# A Three-Helix Minibinder on CheY: Reading an Interface Side Chain by Side Chain

A phenylalanine on a helix is the landmark of this site on CheY, the chemotaxis protein from Paenibacillus. Its flat, greasy ring sits among other hydrophobic side chains, with charged residues and loops around them. The binder is a 76-residue bundle of three helices.

Target sequence: MVLEFNENGHTVSAEEITVELFAKEFALLRFLYRNRGRAFSREQLLNSVWPLEYPVERTVDDHIYRLRKKLGPFEGLTIRTVRGFGYCLTVREQAPGIDASPSAQDGELREKMREVFVKYHQYGQGKSMLALARQQDILGYELDPFYSAYVRFVQGDLEWLLTLARLPSGSFIVAAS

Starting binder sequence: GMERIRELLQRIGELMRRVVQEGEYEALEELLKTINEFYREAKKAIKTADEEDARAYQNLVTFMVRANELLEELLN

The landmark is target Phe153. In the starting design, binder Leu9 and Ile12 on helix 1 and Phe63 and Met64 on helix 3 all pack against it. Further out, helices 2 and 3 reach the target's Arg80 to Phe85 stretch and the loop around Arg38.

Structures and outcomes alike are computed, not measured: each ranking reflects how a structure prediction model rates the variant's interface. Each round changes the best design so far, called the parent.

## The Arg83 loop

The first round makes one substitution, N36E, on binder helix 2. Asn36 packs on target Arg83, a positively charged loop residue. The change is predicted to be helpful: the variant ranks higher and becomes the parent. Glu36 still packs on Arg83 and adds a salt bridge to it, while the neighboring binder Tyr39 picks up a contact with Gly84. A longer side chain that can also pair with the arginine's charge probably suits this spot better than the short asparagine.

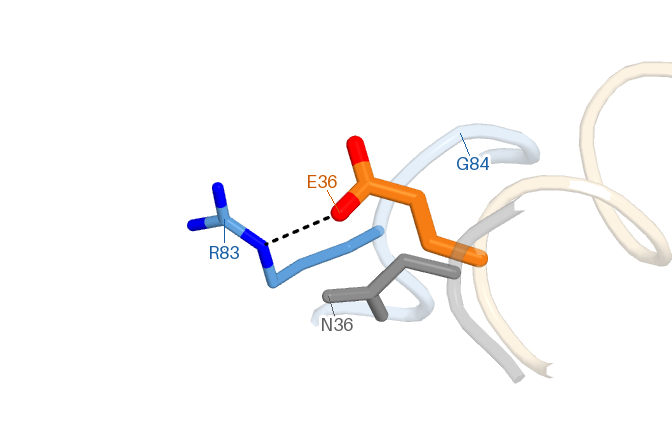
Close-up of N36E, with the old side chain in gray, the new one in orange, and target residues Arg83 and Gly84 in blue. Throughout, dashed lines are the polar contacts of just the one model drawn; the text goes by what most predictions agree on, which may be fewer bonds.

## Helix 3, from the Arg38 loop to Arg80

The next round combines Q58F + T62E + E73S, all on binder helix 3. Gln58 hydrogen-bonds to the backbone of target Ala39, Thr62 lies loosely beside Gly37, Arg38 and Val174, and Glu73 forms a salt bridge with Arg114. Together the substitutions are predicted to be harmful, and the variant ranks far lower; the parent stays. Phe58 has only a marginal contact with Ala39, Ser73 has no steady partner, and Glu62 gains a salt bridge with Arg80. Binder Tyr39 also lets go of Val82 and Phe85. Losing a polar contact and a charge pair may explain the drop, though the three changes can't be separated.

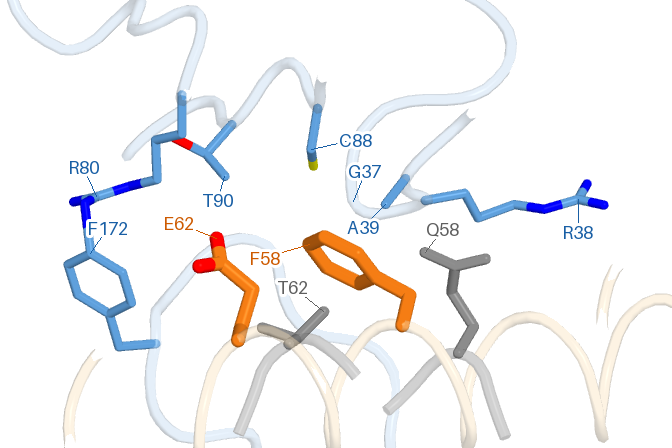
Close-up of Q58F and T62E, with target residues including Arg38, Ala39 and Arg80.

E72A is tested alone. Glu72, also on helix 3, forms a salt bridge with target Arg80. Removing it is predicted to be harmless: the variant ranks about level with the parent, which is kept. Ala72 touches nothing steadily, and binder Lys43 loses its hydrogen bond to the backbone of Gly84. Binder Glu69 also pairs with Arg80, so Glu72 may be a spare partner.

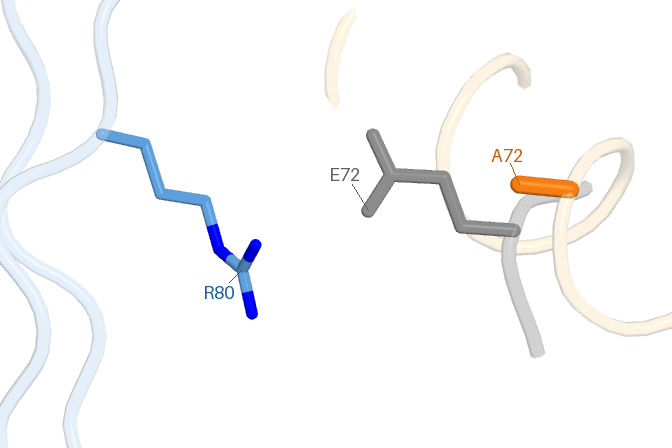
Close-up of E72A beside target Arg80.

## The pocket around Phe153

Here L9W + Q58R + F63I go in together. Leu9 packs on target Phe153 and Leu158, Gln58 holds the backbone of Ala39, and Phe63 sits among Phe146, Ala149, Tyr150, Phe153 and Leu161. The trio ranks far below the parent and is set aside as predicted harmful. The model no longer places these side chains with confidence, so the new contacts can't be read and no single substitution can be blamed.

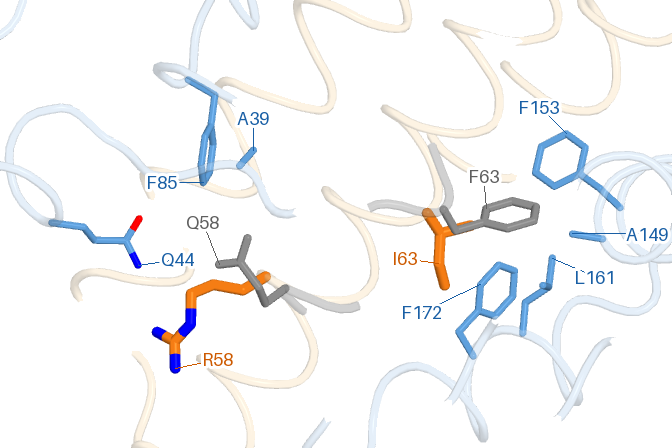
Close-up of F63I and Q58R, with target residues including Ala39, Gln44, Phe153 and Leu161.

Another trio follows: L9I + N59S + A67F. Leu9 has the contacts just described, Asn59 both packs on target Ala165 and hydrogen-bonds to its backbone, and Ala67 packs on Tyr150. This variant ranks lower, a plain loss though not a collapse, and the parent stands. Ile9 keeps Phe153 but drops Leu158, Ser59 keeps its packing but not its hydrogen bond, and Phe67 adds Phe153 to Tyr150. The lost contacts may outweigh the added ring, but the round doesn't isolate them.

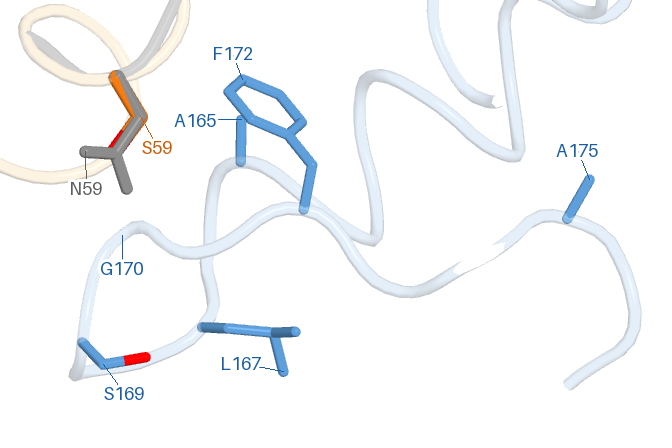
Close-up of N59S, with target residues including Ala165, Leu167 and Phe172.

## From Phe85 across to Leu162

This round brings K43A + A56F + Q58N. Lys43, on helix 2, packs on target Ser41 and Phe85 and hydrogen-bonds to the backbone of Gly84. Ala56, on helix 3, packs on Ala165 and Arg166, and Gln58 still hydrogen-bonds to the backbone of Ala39. The combination is predicted to be helpful; it ranks higher and is carried forward as the new parent. Ala43 retains only Phe85. Phe56 keeps both its partners and adds Leu162, while Asn58 keeps the Ala39 backbone and also hydrogen-bonds to Gln44. Elsewhere, binder Met2 reaches Leu162, and Lys47 loses its salt bridge with target Glu43. The larger hydrophobic surface of Phe56 is a likely contributor, but the credit belongs to the trio.

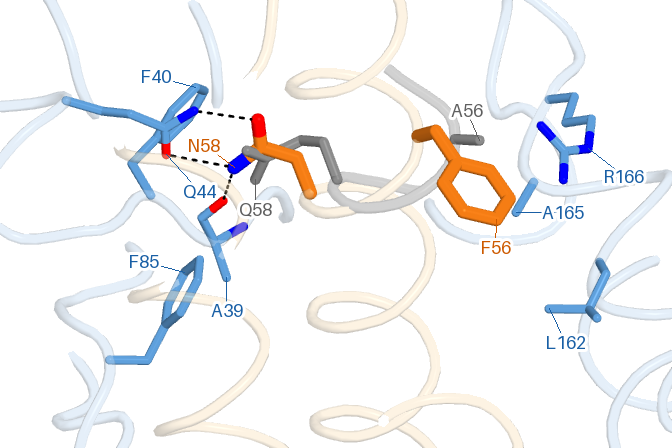
Close-up of A56F and Q58N, with target residues including Ala39, Gln44, Leu162 and Ala165.

## Helix 1 and the middle of helix 3

G13A adds a single methyl group on helix 1, where Gly13 lies near target Phe153 and Val154 with little real contact. It is predicted to be harmless, ranking about even with the parent, which doesn't change. Ala13 now packs on Phe153, and binder Arg6 gains packing on Leu158. So small a group probably adds too little surface to matter.

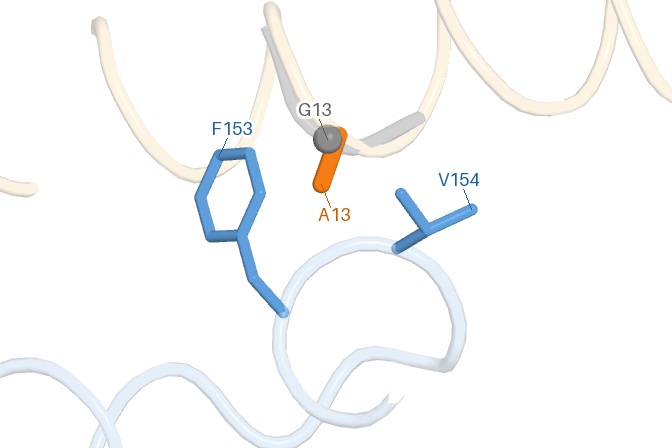
Close-up of G13A beside target Phe153 and Val154.

V20S + F56Y + L60I comes next. Val20 packs on target His121, Phe56 on Leu162, Ala165 and Arg166, and Leu60 on Leu161, Leu162 and Ala165. The variant ranks about the same, so the trio looks harmless and the parent remains. Ser20 swaps packing for a hydrogen bond to His121, Tyr56 keeps all three of its partners, and Ile60 loses only Leu161. These are conservative exchanges that keep most contacts, which fits the flat result, though opposing small effects could be hidden in it.

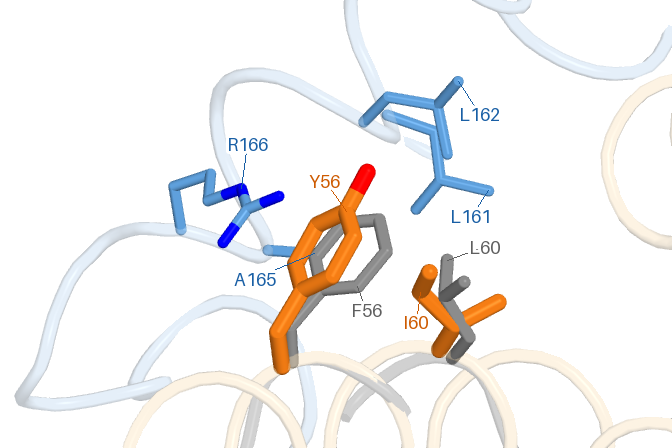
Close-up of F56Y and L60I, with target residues Leu161, Leu162, Ala165 and Arg166.

G13A returns, this time with T62E + F63L. In the current parent, Thr62 packs on target Arg38 and Ile173 and hydrogen-bonds to the backbone of Ala39, while Phe63 fills the pocket around Phe153. The variant ranks far lower and is not kept. Glu62 forms a salt bridge with Arg38 but loses its other contacts; Leu63 gives up Tyr150 and gains Phe172. Since G13A alone is harmless, suspicion falls on T62E, F63L or both. Leucine has no aromatic ring to offer this ring-lined pocket, which may be part of the cost.

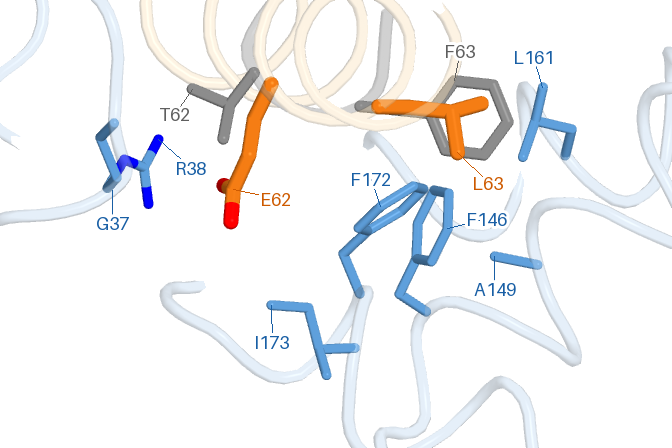
Close-up of T62E and F63L, with target residues including Arg38, Phe146, Leu161 and Ile173.

## The His121 edge and the strand beside Phe85

Q21F tests the end of helix 1. Gln21 hydrogen-bonds to target His121 and packs on it and on Gly124. The substitution is predicted to be harmless, leaving the ranking about where it was and the parent in place. Phe21 turns from His121 toward Gly126, Met129 and Val154 while keeping Gly124. New hydrophobic packing probably makes up for the lost hydrogen bond.

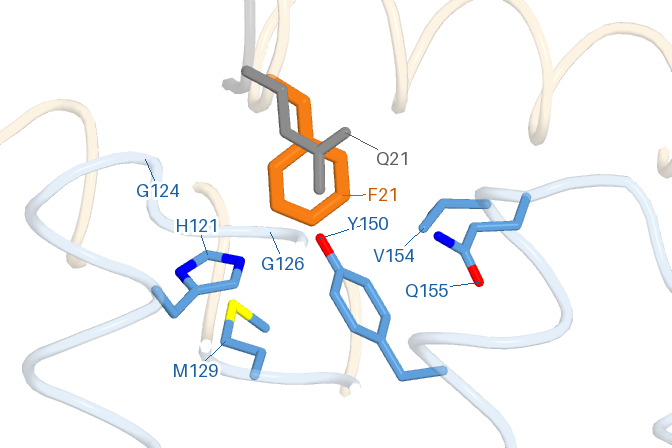
Close-up of Q21F, with target residues including His121, Gly124, Met129 and Val154.

On the other side of the binder, Y39Q + K47R + V61Y are made together. Tyr39 packs on target Val82 and Arg83, Lys47 on Glu43, and Val61 on Phe85. The result ranks far lower, a harmful prediction, and the parent is retained. None of the three new side chains has a steady target contact, and binder Met2 and Gln21 lose partners too. Glutamine is a poorer hydrophobic partner than tyrosine, but that is only one candidate cause among three.

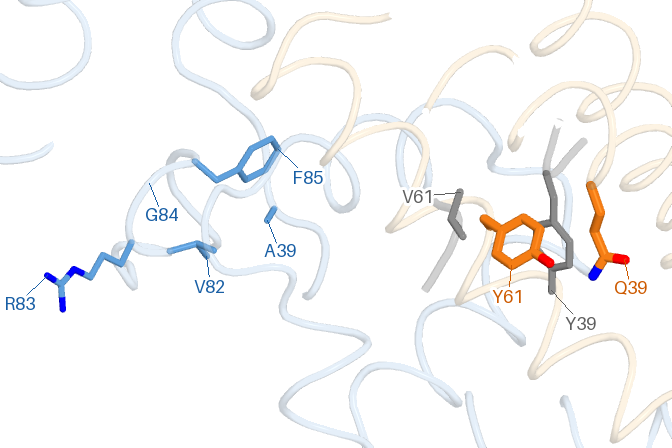
Close-up of Y39Q and V61Y, with target residues including Val82, Arg83 and Phe85.

## Tyr150, Phe153 and the Pro168 loop

M16E puts a charge on helix 1 in place of a methionine that packs on target Val154. Even so, it is predicted to be harmless, ranking about level with the parent, which carries on. Glu16 drops Val154 but packs on Tyr150 and hydrogen-bonds to it. That polar contact may pay for the lost greasy one.

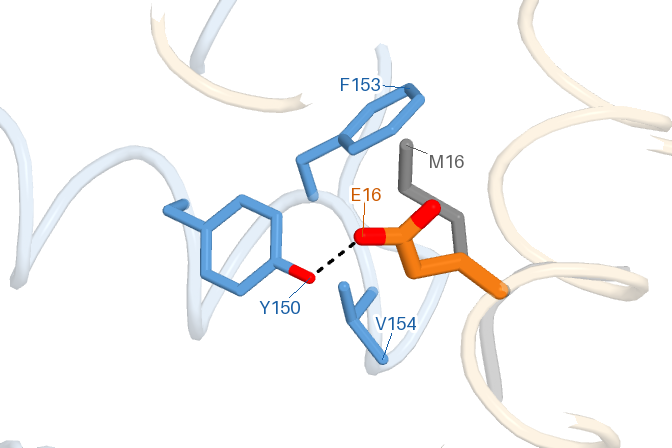
Close-up of M16E, with target residues Tyr150, Phe153 and Val154.

R55S + L60I + F63H changes three helix 3 positions. Arg55 packs on target Pro168, Leu60 on Leu161, Leu162 and Ala165, and Phe63 on its usual five partners. The variant ranks far lower, and the parent is unchanged. His63 abandons all five and packs on Leu164 alone. Ser55 comes only loosely near Arg38, Ile60 loses Leu162, and binder Arg66 loses its salt bridge with Asp144. The more polar histidine is probably a poor fit for the hydrophobic pocket, although the other changes may share the blame.

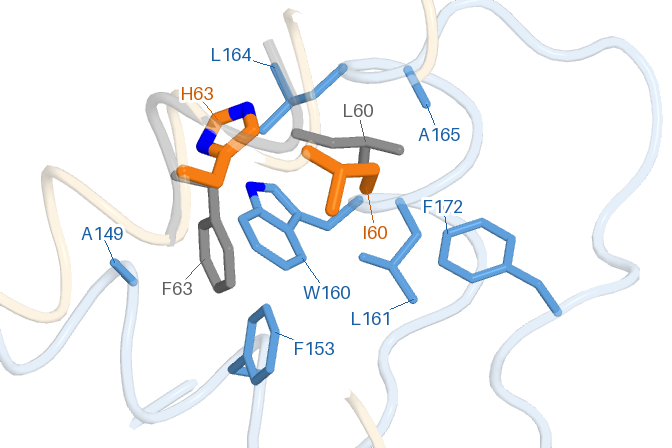
Close-up of L60I and F63H, with target residues including Phe153, Leu161, Leu164 and Ala165.

## Back to the Arg38 and Arg83 loops

A43E + K47E + T62E adds three acids at once. Ala43 packs on target Phe85, Lys47 on target Glu43, and Thr62 on Arg38 and Ile173, with its hydrogen bond to Ala39's backbone. This too ranks far lower and is dropped as predicted harmful. The new binder Glu43 hydrogen-bonds to Ser41 but sits close to the target's own Glu43, a like charge. Glu47 has no steady contact, and Glu62 keeps only Ile173. Repulsion between acids is a reasonable suspect, but the round can't single it out.

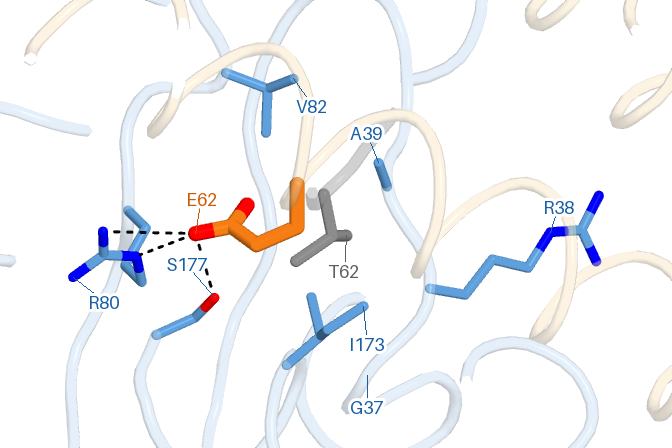
Close-up of T62E, with target residues including Arg38, Ala39, Arg80 and Ile173.

E36Q removes the charge from the residue that packs on target Arg83 and forms a salt bridge with it. The variant ranks about the same, a harmless prediction, and the parent keeps Glu36. Gln36 still packs on Arg83 without the salt bridge. Length and packing may therefore matter more here than charge.

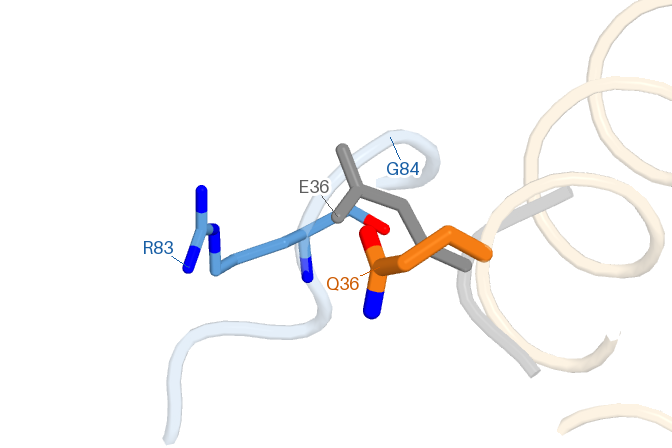
Close-up of E36Q, with target residues Arg83 and Gly84.

## The outer reaches of helix 3

L70F enlarges a side chain that packs on target Tyr147 and Tyr150. It is predicted to be harmless, with no clear change in rank and no change of parent. Phe70 keeps both tyrosines and adds Phe117, Val118, His121 and Phe146. The contacts don't explain why so much extra packing brings no gain.

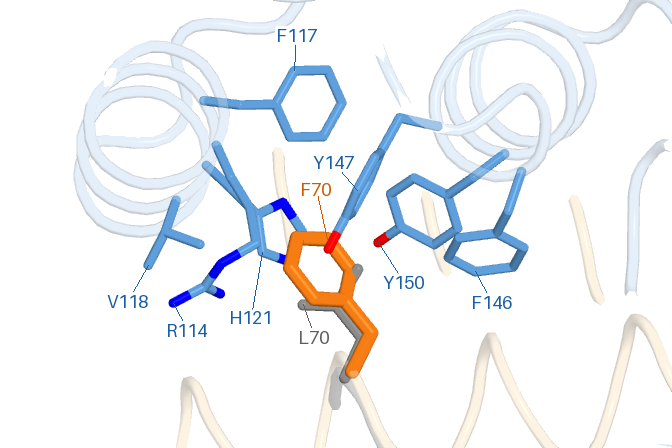
Close-up of L70F, with target residues including Phe117, His121, Tyr147 and Tyr150.

R6D + Y39V + E69L touches all three helices. Arg6 forms a salt bridge with target Glu159, Tyr39 packs on Val82 and Arg83, and Glu69 both packs on Arg80 and pairs with its charge. The trio is predicted to be harmful, ranking far below the parent, which stays. All three new residues lack steady contacts. Two charge pairs and an aromatic contact vanish together, so the loss is unsurprising but can't be divided among them.

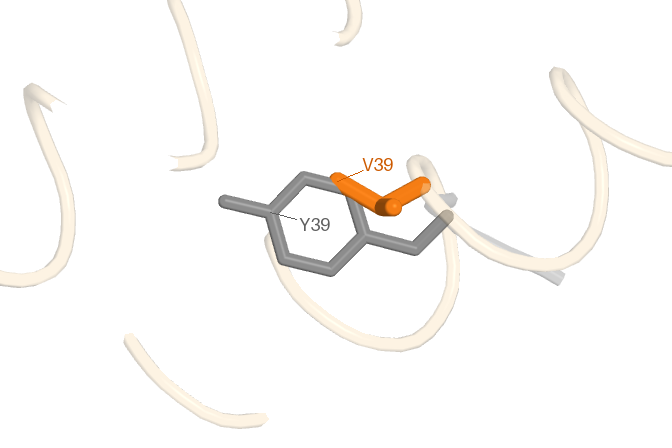
Close-up of Y39V, with the old binder laid onto the new pose and no target residue close enough to be drawn.

V65F enlarges a valine that packs on target Val82. It ranks about level with the parent, so it is harmless but not adopted. Phe65 keeps Val82 and adds Arg80 and Cys88, while binder Gln21 loses its contacts with His121. Gains in one place may be offset by losses in another.

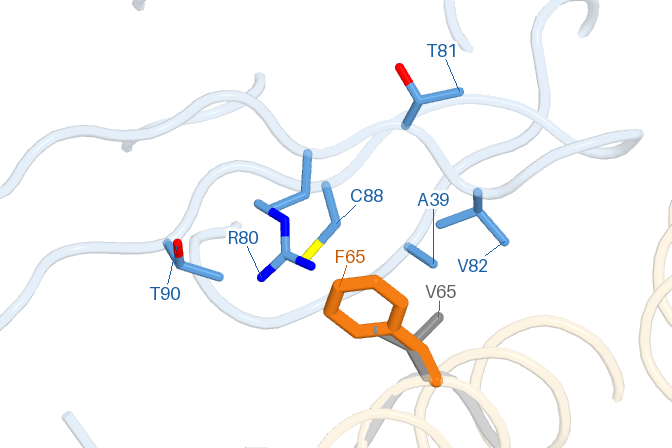
Close-up of V65F, with target residues including Arg80, Val82 and Cys88.

## The finished design

The best design is the parent that came out of K43A + A56F + Q58N, which also carries N36E. It ranks far above the starting design, and its interface is predicted with confidence.

Final binder sequence: GMERIRELLQRIGELMRRVVQEGEYEALEELLKTIEEFYREAAKAIKTADEEDARFYNNLVTFMVRANELLEELLN

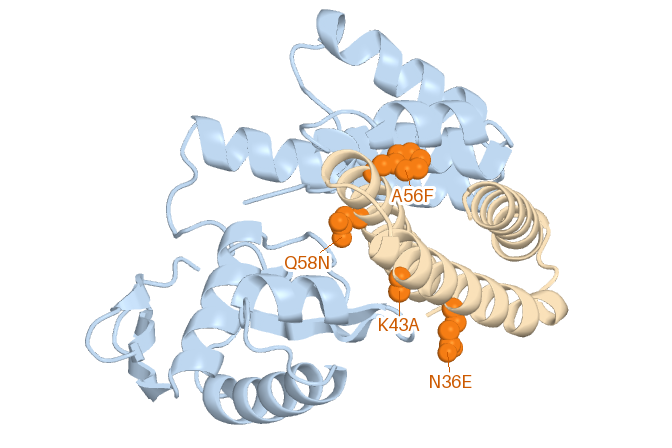
The whole final complex, with the target in pale blue, the binder in pale orange, and the side chains that differ from the start as orange spheres.

## What this target wants from a binder

The predictions favor an aromatic anchor in the pocket around target Phe153. Phe63 fills it, and every round that replaces it, with isoleucine, leucine or histidine, ranks far lower, though always alongside other changes. Near Leu162 and Ala165, an aromatic residue at position 56 also looks suitable: phenylalanine arrives in a helpful trio, and tyrosine keeps the same contacts in a harmless one.

Beside the Arg38 loop, the favored side chains are modest and polar. Asn58 can hydrogen-bond to Ala39's backbone and to Gln44, whereas phenylalanine and arginine at that position appear only in harmful trios. Thr62 is best left alone, since glutamate there features in three harmful combinations. Toward Val82 and Arg83, the evidence leans toward keeping Tyr39, because glutamine and valine both come with large losses.

Charge needs matching to its surroundings. A long polar residue at position 36 suits Arg83, and glutamine does about as well as glutamate. Near the target's Glu43, a small residue such as Ala43 is favored over an added acid. Arg6, Glu69 and Glu73 have oppositely charged partners and are sensible to keep, though none was tested alone, while Glu72 seems dispensable.

Other positions are forgiving. Taken singly, alanine at 13, glutamate at 16 and phenylalanine at 21, 65 or 70 are all predicted to be harmless. The larger side chains among them also show that more contacts don't guarantee a better ranking. What the predictions favor is a filled aromatic pocket, well-placed polar contacts at its rim, and no acid facing another acid.